What Changes a Predicted Antibody Interface on SpoVG

The target is the putative septation protein SpoVG, from Mycoplasmatota: MQVTDVKIRKISGESRLRGVASITFDNSFVLNDIRVIEGARGIFIAMPSRKTTKGTFRDIAHPVNTETRQIIEECIKVKYQDLLDNPVEEEHEK
The starting binder is an antibody Fv, with H: marking its heavy chain and L: its light chain, each numbered straight through: VH: QVQLVQSGGGVVQPRRSLRLSCAASGFTFSSSAMHWVRQAPGKGLEWVAVIYSSGSLKYYADSVKGRFTVSRDNSKNTLYLQMNSLRAEDTSVYYCARQRKRSRSSGFLSWSFDTWGQGTLVTVSS VL: QPVLTQPPSASGSPGQRVTISCSGSSSNIGFAPVNWYQQLPGTAPKLLIYSNDKRPSGVPDRFSGSKSGTSASLAISGLQSEDEAVYYCAAFDLRNTPSLVFGGGTKLTVL

Modelled complex:
């Protein structure tokens, strides 16, 4: 299972939510509503979830092994950081 | 003029340390991701490390993890590579490179390097 | 060993067209844009092609790139003596942590 696209919409405001990501696997499956959240220990990536009848949250989708979780999270962190580094560049492409 | 000027190379014995510097000018260094790429004599290019603008997000090639540390001082517009526990296979010309910027919310991850330093030779020999 | 595979050499006569292949996998070229670098003897690499087929300012339009599946190609038309260099393909790789992988390089000789 390979990541074949990453999209992020940045969110500005007072909440801890910094962005909403979608990730495409094998050009075949997209997972939407992955959240980029500023937590106490820095940025973390939260899987899409729904509120249960008990008032807790459960993931709609999640990686089932550490390797896949790391790939998803690191891809989104890199993309997010790339977006933060723009558009302050003053130089044009040569 | 966009420019990367490197220093800090030399000849060093195995298991010793060396720090490379890369001084930037002509662009906003503090908002640019920066990379190190090396080339062993007569060989091809090997990516070594990246550091993002804040200095907190970093990645390394497996061949250097735990031995090399990339860092930056945004107030001095300078990129560094601290190389510890050097081995003969670390002998290379080391290049610093600037990641090309692109302002898009969608699209793909790409590390392309639009500006390169002149290269610094590091020779590790006993 | 380089993760991306390129032929070690290529050659052509002035005015001819040469292509240089780059073969990767689904963890790199299969999803990430391909970049090409030109390295003239004794100099640092120079970005030649980015985003599969885009040329930076100052790169002549006789250089072109393409990508299909897990493979990429650099084409040089109207070959000139100053094109004699080593050409590297590169792509972002996601097998584990983010990294960049290069091809082994192709030494182009202009006959």
């Amino acid at each position: 299972m390979q990541v074949t696209d990453v999209k992020i919409r940045k969110i500005s405001g007072e909440s801890r939510l910094r962005g909403v990501a979608s990730i495409t696997f094998d050009n075949s499956f997209v997972l939407n509503d992955i959240r980029v959240i500023e937590g106490a220990r820095g940025i973390f990536i939260a899987m899409p979830s729904r509120k249960t009848t008990k008032g807790t949250f459960r993931d709609i989708a999640h990686p089932v092994n550490t390797e896949t979780r790391q790939i998803i999270e690191e891809c989104i962190k890199v993309k997010y950081q790339d977006l933060l580094d723009n558009p302050v560049e003053e130089e044009h492409e040569k | 003029q966009v420019q990367l000027v490197q220093s800090g190379g030399g000849v060093v014995q195995p298991r010793r340390s060396l720090r490379l510097s890369c001084a930037a000018s002509g662009f906003t260094f503090s908002s640019s991701a920066m990379h190190w790429v090396r080339q062993a004599p007569g060989k091809g290019l090997e990516w070594v490390a990246v550091i993002y603008s804040s200095g907190s997000l970093k990645y390394y090639a497996d061949s250097v993890k735990g031995r090399f540390t990339v860092s930056r001082d945004n107030s001095k517009n300078t990129l560094y590579l601290q190389m510890n526990s050097l081995r003969a296979e670390d002998t290379s010309v080391y290049y610093c490179a600037r990641q090309r910027k692109r302002s898009r919310s969608s699209g793909f991850l790409s590390w392309s390097f639009d500006t390169w330093g002149q290269g610094t030779l590091v020779t590790v020999s006993s | 060993q380089p993760v991306l595979t390129q032929p070690p050499s290529a050659s052509g006569s002035p005015g001819q067209r040469v292509t240089i292949s780059c073969s990767g996998s689904s963890s790199n070229i299969g999803f990430a844009p391909v970049n090409w670098y030109q390295q003239l003897p004794g100099t640092a690499p120079k970005l030649l092609i980015y985003s599969n087929d885009k040329r930076p300012s100052g790169v002549p339009d006789r250089f072109s790139g393409s990508k299909s599946g897990t493979s990429a190609s650099l084409a040089i038309s109207g070959l000139q003596s100053e094109d004699e260099a080593v050409y590297y393909c590169a792509a972002f790789d996601l097998r584990n942590t983010p990294s960049l992988v290069f091809g082994g390089g192709t030494k182009l000789t202009v006959l």
Every structure and every binding outcome here is computed; none has been measured.

What happens with H:Y59F/L:S26I? H:Y59, in CDR-H2, hydrogen-bonds to the target's E74 and rests against E74 and V78 on a target helix. L:S26, in CDR-L1, sits against the target's Q2. The mutations turn a tyrosine into a phenylalanine, which has no hydroxyl, and a small polar serine into a greasy isoleucine. The pair is predicted to score below the starting design, which stays the incumbent. The variant's pose is too uncertain to read new contacts from. Phenylalanine cannot keep the hydrogen bond to E74, but whether that accounts for the drop is left open.

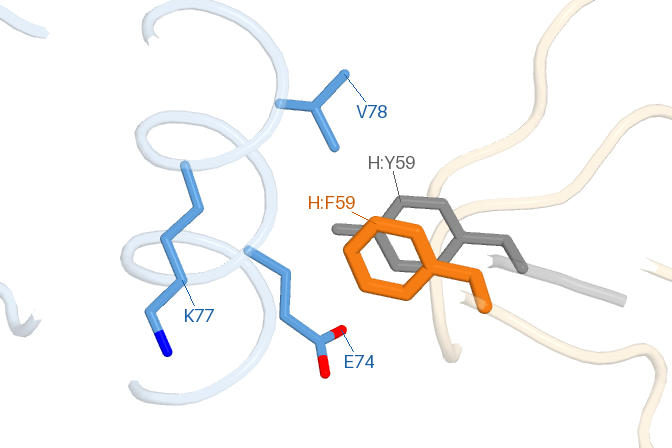
H:Y59F, with the old side chain in gray, the new one in orange and target residues E74, K77 and V78 in blue. The close-ups each come from a single predicted structure, whose polar contacts are dashed; a bond that most other predictions lack is treated as absent in the text.

Suppose the same tyrosine becomes an acid, and a CDR-H3 residue changes with it: H:Y59D/H:F108Y. H:F108 lies against T4 and D5 on a target strand. Does this pair do any better? It too scores below the incumbent in the predictions, and again the model gives no reliable view of the new side chains. An aspartate near the target's acidic E74 invites repulsion, which may contribute, though the two mutations cannot be separated.

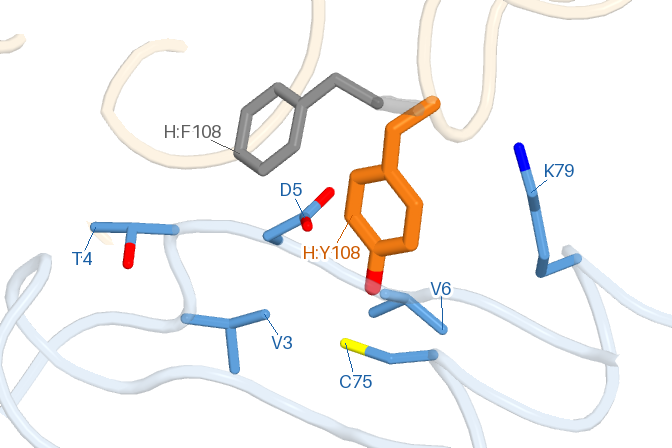
H:F108Y, with target residues V3, T4, D5, V6, C75 and K79.

How much do two light-chain serines matter? The next round is L:S27Q/L:S57A. L:S27, in CDR-L1, only grazes the target's Q2, and L:S57, in CDR-L2, has no lasting contact with the target. The variant is predicted to score level with the incumbent, which stays. Neither new residue finds a stable partner, and L:F31 loses its contact with the target's T4. The likely reason for so little change is that these positions carry little of the interface.

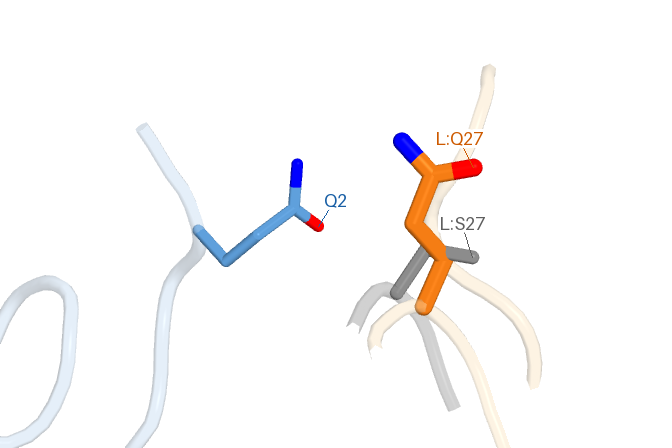
L:S27Q, with target residue Q2.

Now consider two CDR-H3 mutations, H:R102G/H:L109Y. The backbone of H:R102 hydrogen-bonds to the target's N86, while H:L109 nestles against C75, V78 and K79. What do a lost arginine side chain and a new aromatic ring do together? The variant scores far above the incumbent in the predictions and replaces it, so both mutations are carried forward. H:G102 keeps its backbone bond to N86. H:Y109 keeps its old neighbors and adds V6; its side chain hydrogen-bonds to the backbone of C75, and its own backbone bonds to D82. The pose also shifts, bringing H:F108 against K79 and L83. A plausible inference is that tyrosine suits this mixed surface by offering both a ring and a hydroxyl, but the round does not isolate it.

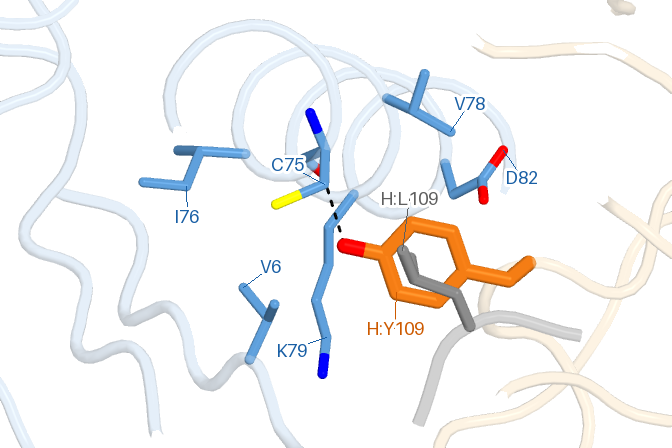
H:L109Y, with target residues V6, C75, I76, V78, K79 and D82.

Does it matter which of two neighbors carries the hydroxyl? H:F108Y/H:Y109F swaps them. In the incumbent, H:F108 touches K79 and L83, and H:Y109 makes the contacts just described. The swap is predicted to score far below, and the incumbent stays. The pose moves, H:Y108 has no stable contact, and H:F109 is left with V78 alone. The lost hydroxyl at 109, and with it the bond to the backbone of C75, probably hurts, although the mutation at 108 may share the blame.

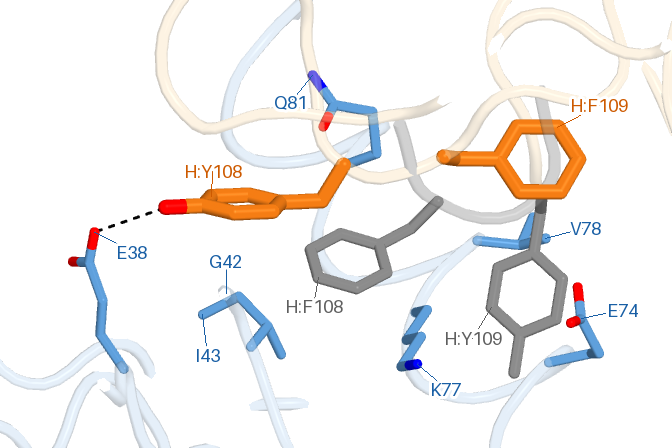
H:Y109F and H:F108Y, with the old binder laid onto the new pose and target residues E38, G42, I43, E74, K77, V78 and Q81.

Back on the light chain, what do L:S27G/L:Y50D do? L:S27 still only skims the target's Q2, and L:Y50, a framework residue, has no steady contact in the incumbent. The outcome is level in the predictions, and the incumbent stays. L:G27 keeps the same light touch on Q2, and L:D50 meets nothing. With so little contact to lose, a flat result is unsurprising.

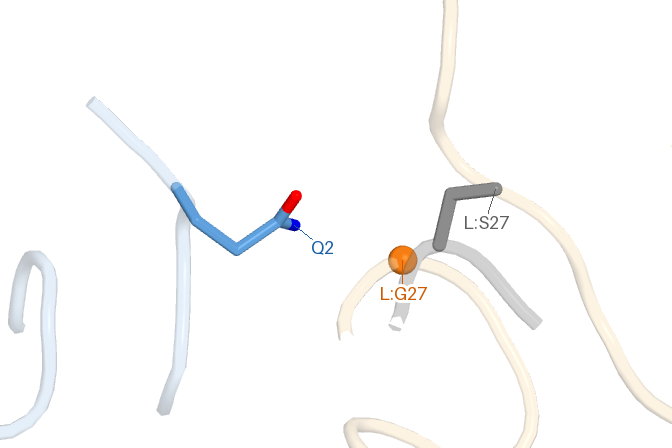
L:S27G, with target residue Q2.

The next round is H:L57N/H:Y109L. H:L57, in CDR-H2, sits against the target's K77 and Q81; H:Y109 holds its cluster around C75 and V78. What if the first turns polar and the second returns to the leucine of the starting design? The variant scores far below the incumbent, which stays. Its pose is too unsure to supply contacts. Leucine has no hydroxyl to bond with the backbone of C75, which may explain part of the fall; the share due to H:L57N is unknown.

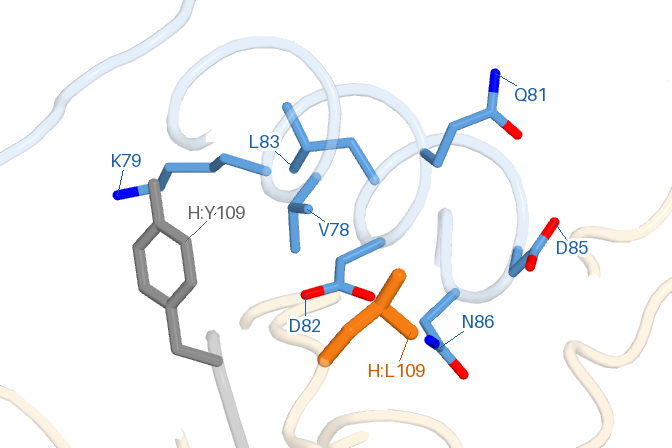
H:Y109L, with the variant laid onto the earlier design's pose and target residues V78, K79, Q81, D82, L83, D85 and N86.

This stretch of the target is rich in acids, so would an arginine help? H:Y52R/H:G102L puts one in CDR-H2, where H:Y52 rests on Q81 and hydrogen-bonds to D82. At 102, the glycine that bonds to N86 through its backbone becomes leucine. The prediction falls far below the incumbent, which stays. H:R52 does form a salt bridge, with the target's E74, but in a different pose, and H:L102 has no stable contact. One new charge pair seems not to make up for the displaced interface.

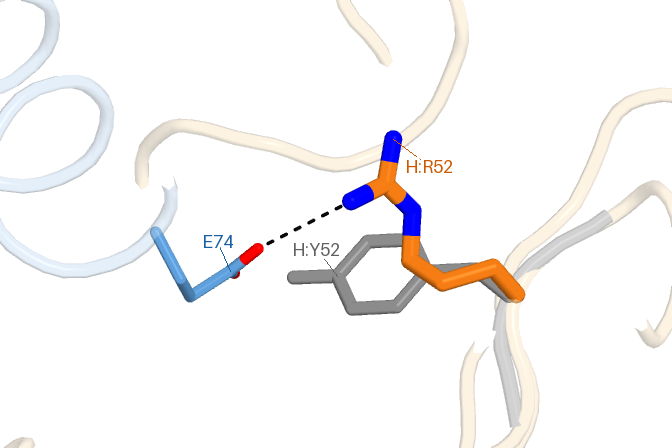
H:Y52R, with the old binder laid onto the new pose and target residue E74.

What about H:R104Y/L:F92P? H:R104, in CDR-H3, has no steady partner in the incumbent, whereas L:F92, in CDR-L3, sits against the target's V78. The variant scores far below, and the incumbent stays. The model offers no dependable new contacts. Proline lacks the aromatic ring that L:F92 lays on V78, which may be part of the cost, but H:R104Y cannot be cleared.

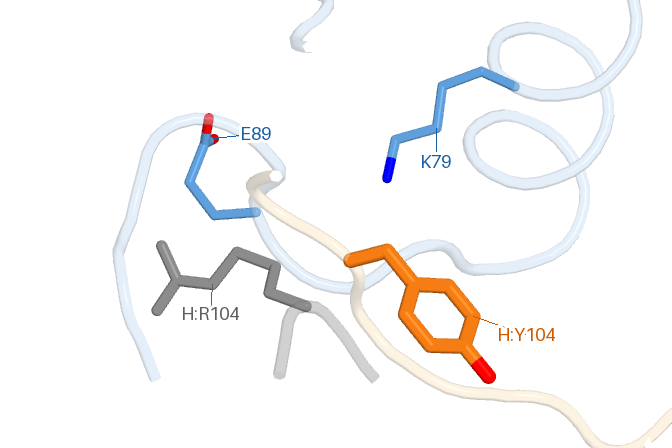
H:R104Y, with target residues K79 and E89.

Would two basic residues in CDR-H2 do what one did not? H:Y52R/H:Y59K replaces the tyrosine that touches Q81 and D82 and the one that touches E74 and V78. This, too, is predicted to land far below the incumbent, which stays. The pose is too uncertain to show where the new charges go. Since both an acid and a base at 59 have now come with losses, charge matching with E74 does not explain the results by itself.

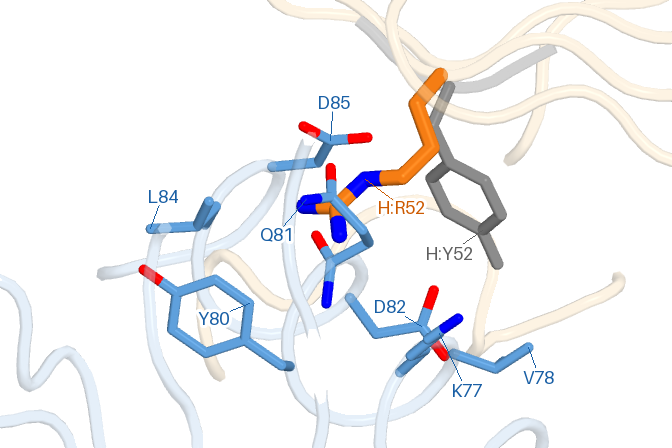
H:Y52R, with the variant laid onto the earlier design's pose and target residues K77, V78, Y80, Q81, D82, L84 and D85.

H:R104V/L:S57Y changes two residues that both lack steady target contacts. Can the pair add something? It scores below the incumbent, which stays. Yet H:V104 now sits against the target's L83 and N86, and H:Y52 gains contact with D82, while the backbone of H:Y109 loses its bond to D82. L:Y57 still meets nothing. These contacts do not clearly explain the predicted drop; a new contact is not always a gain.

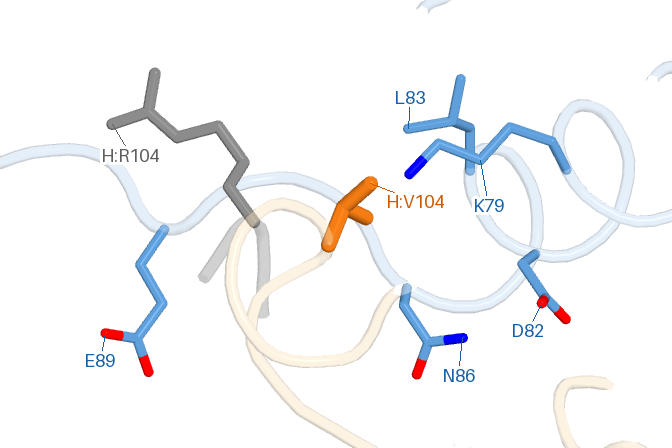
H:R104V, with target residues K79, D82, L83, N86 and E89.

How does proline fare at 109? In H:Y109P/L:Y50I, it replaces the tyrosine that reaches V6, C75, V78 and K79, while L:Y50 again has no stable partner. The variant is predicted to score below the incumbent, which stays. The pose shifts, and H:P109 touches only V78 and D82; L:I50 touches nothing. Other heavy-chain residues pick up contacts, but proline has neither the ring nor the hydroxyl of tyrosine, a likely reason they do not compensate.

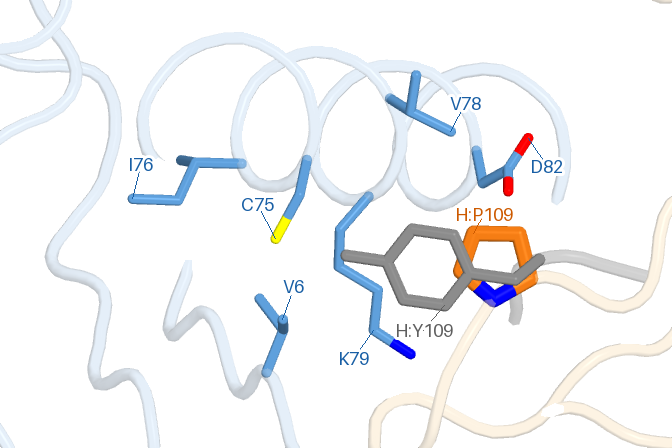
H:Y109P, with target residues V6, C75, I76, V78, K79 and D82.

Position 59 returns with a different partner: H:Y59L/H:F108Q. H:Y59 bonds to E74 and leans on V78, and H:F108 covers K79 and L83. What follows when one aromatic becomes aliphatic and the other polar? The variant scores above the incumbent and replaces it, so both mutations join those already carried. The contacts do not explain why. H:L59 touches only E74, H:Q108 just grazes V6 and K79, and several contacts elsewhere disappear, although H:Y52 gains D82. The benefit cannot be assigned to either mutation, but the hydroxyl at 59 is evidently not essential.

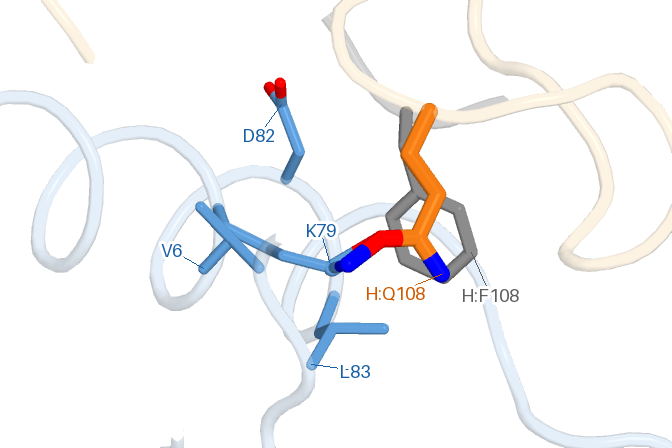
H:F108Q, with target residues V6, K79, D82 and L83.

With that new incumbent, what does H:Y52R/H:L57H do? H:Y52 now rests on Q81 and D82 and hydrogen-bonds to D82; H:L57 covers K77, V78 and Q81. The pair scores below, and the incumbent stays. H:R52 gains salt bridges with the target's D82 and D85, but H:H57 keeps only Q81, H:L59 loses E74, and H:Q99 loses its hydrogen bond to D82. Histidine is more polar than leucine, so it may suit V78 less well, and the new charge pairs appear not to repay the losses.

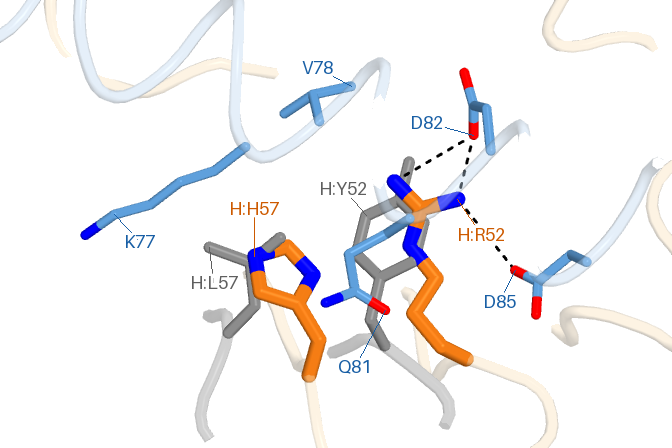
H:Y52R and H:L57H, with target residues K77, V78, Q81, D82 and D85.

Finally, what can a side chain add where there is none? H:G107I/L:T97A puts isoleucine at a CDR-H3 glycine with no steady contact and trims a CDR-L3 threonine that brushes the target's E74. The variant is predicted to score above the incumbent and replaces it. H:I107 settles against D82 and N86, while L:A97 makes only passing contact with Q70, I71 and E74. The extra nonpolar surface at 107 is a reasonable explanation, though the mutations were not tested apart.

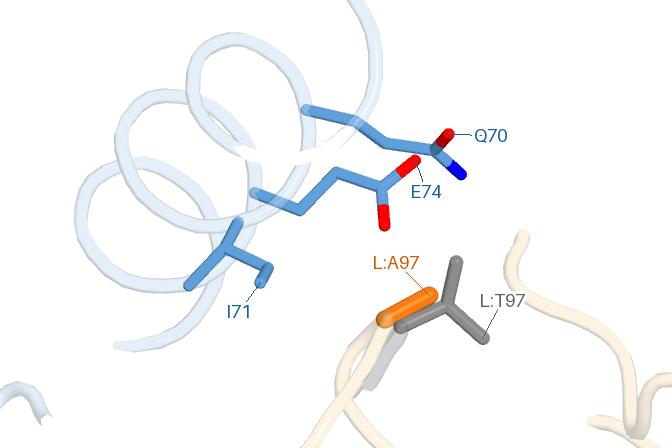
L:T97A, with target residues Q70, I71 and E74.

This last variant is the best design overall, predicted to score far above the start. It carries H:Y59L/H:R102G/H:G107I/H:F108Q/H:L109Y/L:T97A: VH: QVQLVQSGGGVVQPRRSLRLSCAASGFTFSSSAMHWVRQAPGKGLEWVAVIYSSGSLKLYADSVKGRFTVSRDNSKNTLYLQMNSLRAEDTSVYYCARQRKGSRSSIQYSWSFDTWGQGTLVTVSS VL: QPVLTQPPSASGSPGQRVTISCSGSSSNIGFAPVNWYQQLPGTAPKLLIYSNDKRPSGVPDRFSGSKSGTSASLAISGLQSEDEAVYYCAAFDLRNAPSLVFGGGTKLTVL

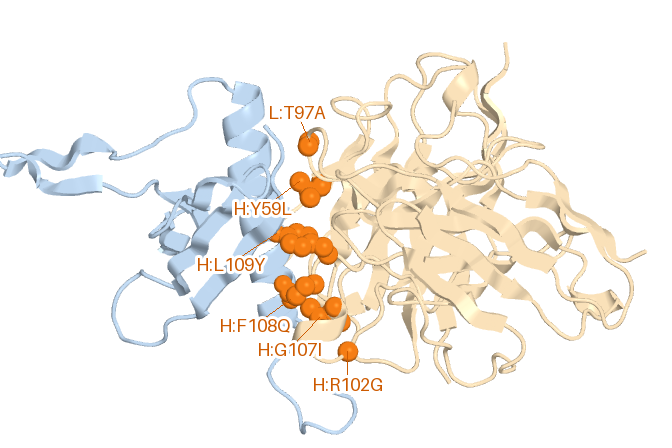
The whole final complex, with the target in pale blue, the binder in pale orange and the side chains that differ from the start as orange spheres.

What does this target want from a binder? The predictions most consistently favor tyrosine at H:109, where a ring meets V6, C75, V78 and K79 and a hydroxyl reaches the backbone of C75. Phenylalanine, leucine and proline there all come with losses, each alongside another mutation. At H:57, they favor a nonpolar leucine over K77, V78 and Q81; asparagine and histidine both appear in losing pairs. At H:52, they favor tyrosine beside Q81 and D82. Arginine loses there in three different pairs, even when it forms salt bridges, so acids on the target are not by themselves a reason to add positive charge.

Other lessons are looser. Leucine at H:59 and glutamine at H:108 work together, but their separate effects are unknown; phenylalanine, aspartate and lysine at 59, and tyrosine at 108, appear only in losing pairs. Isoleucine at H:107 seems to add useful contact with D82 and N86. Glycine at H:102 is enough to keep the backbone bond to N86, and leucine there accompanies a large loss. Keeping arginine at H:104 and phenylalanine at L:92 is the safer choice. L:27 tolerates glutamine and glycine, so it offers little leverage. H:S53, H:Q99, H:K101, H:W111, L:F31, L:L94 and L:P98 also touch the target in the final model, but no round changes them, so their importance remains untested.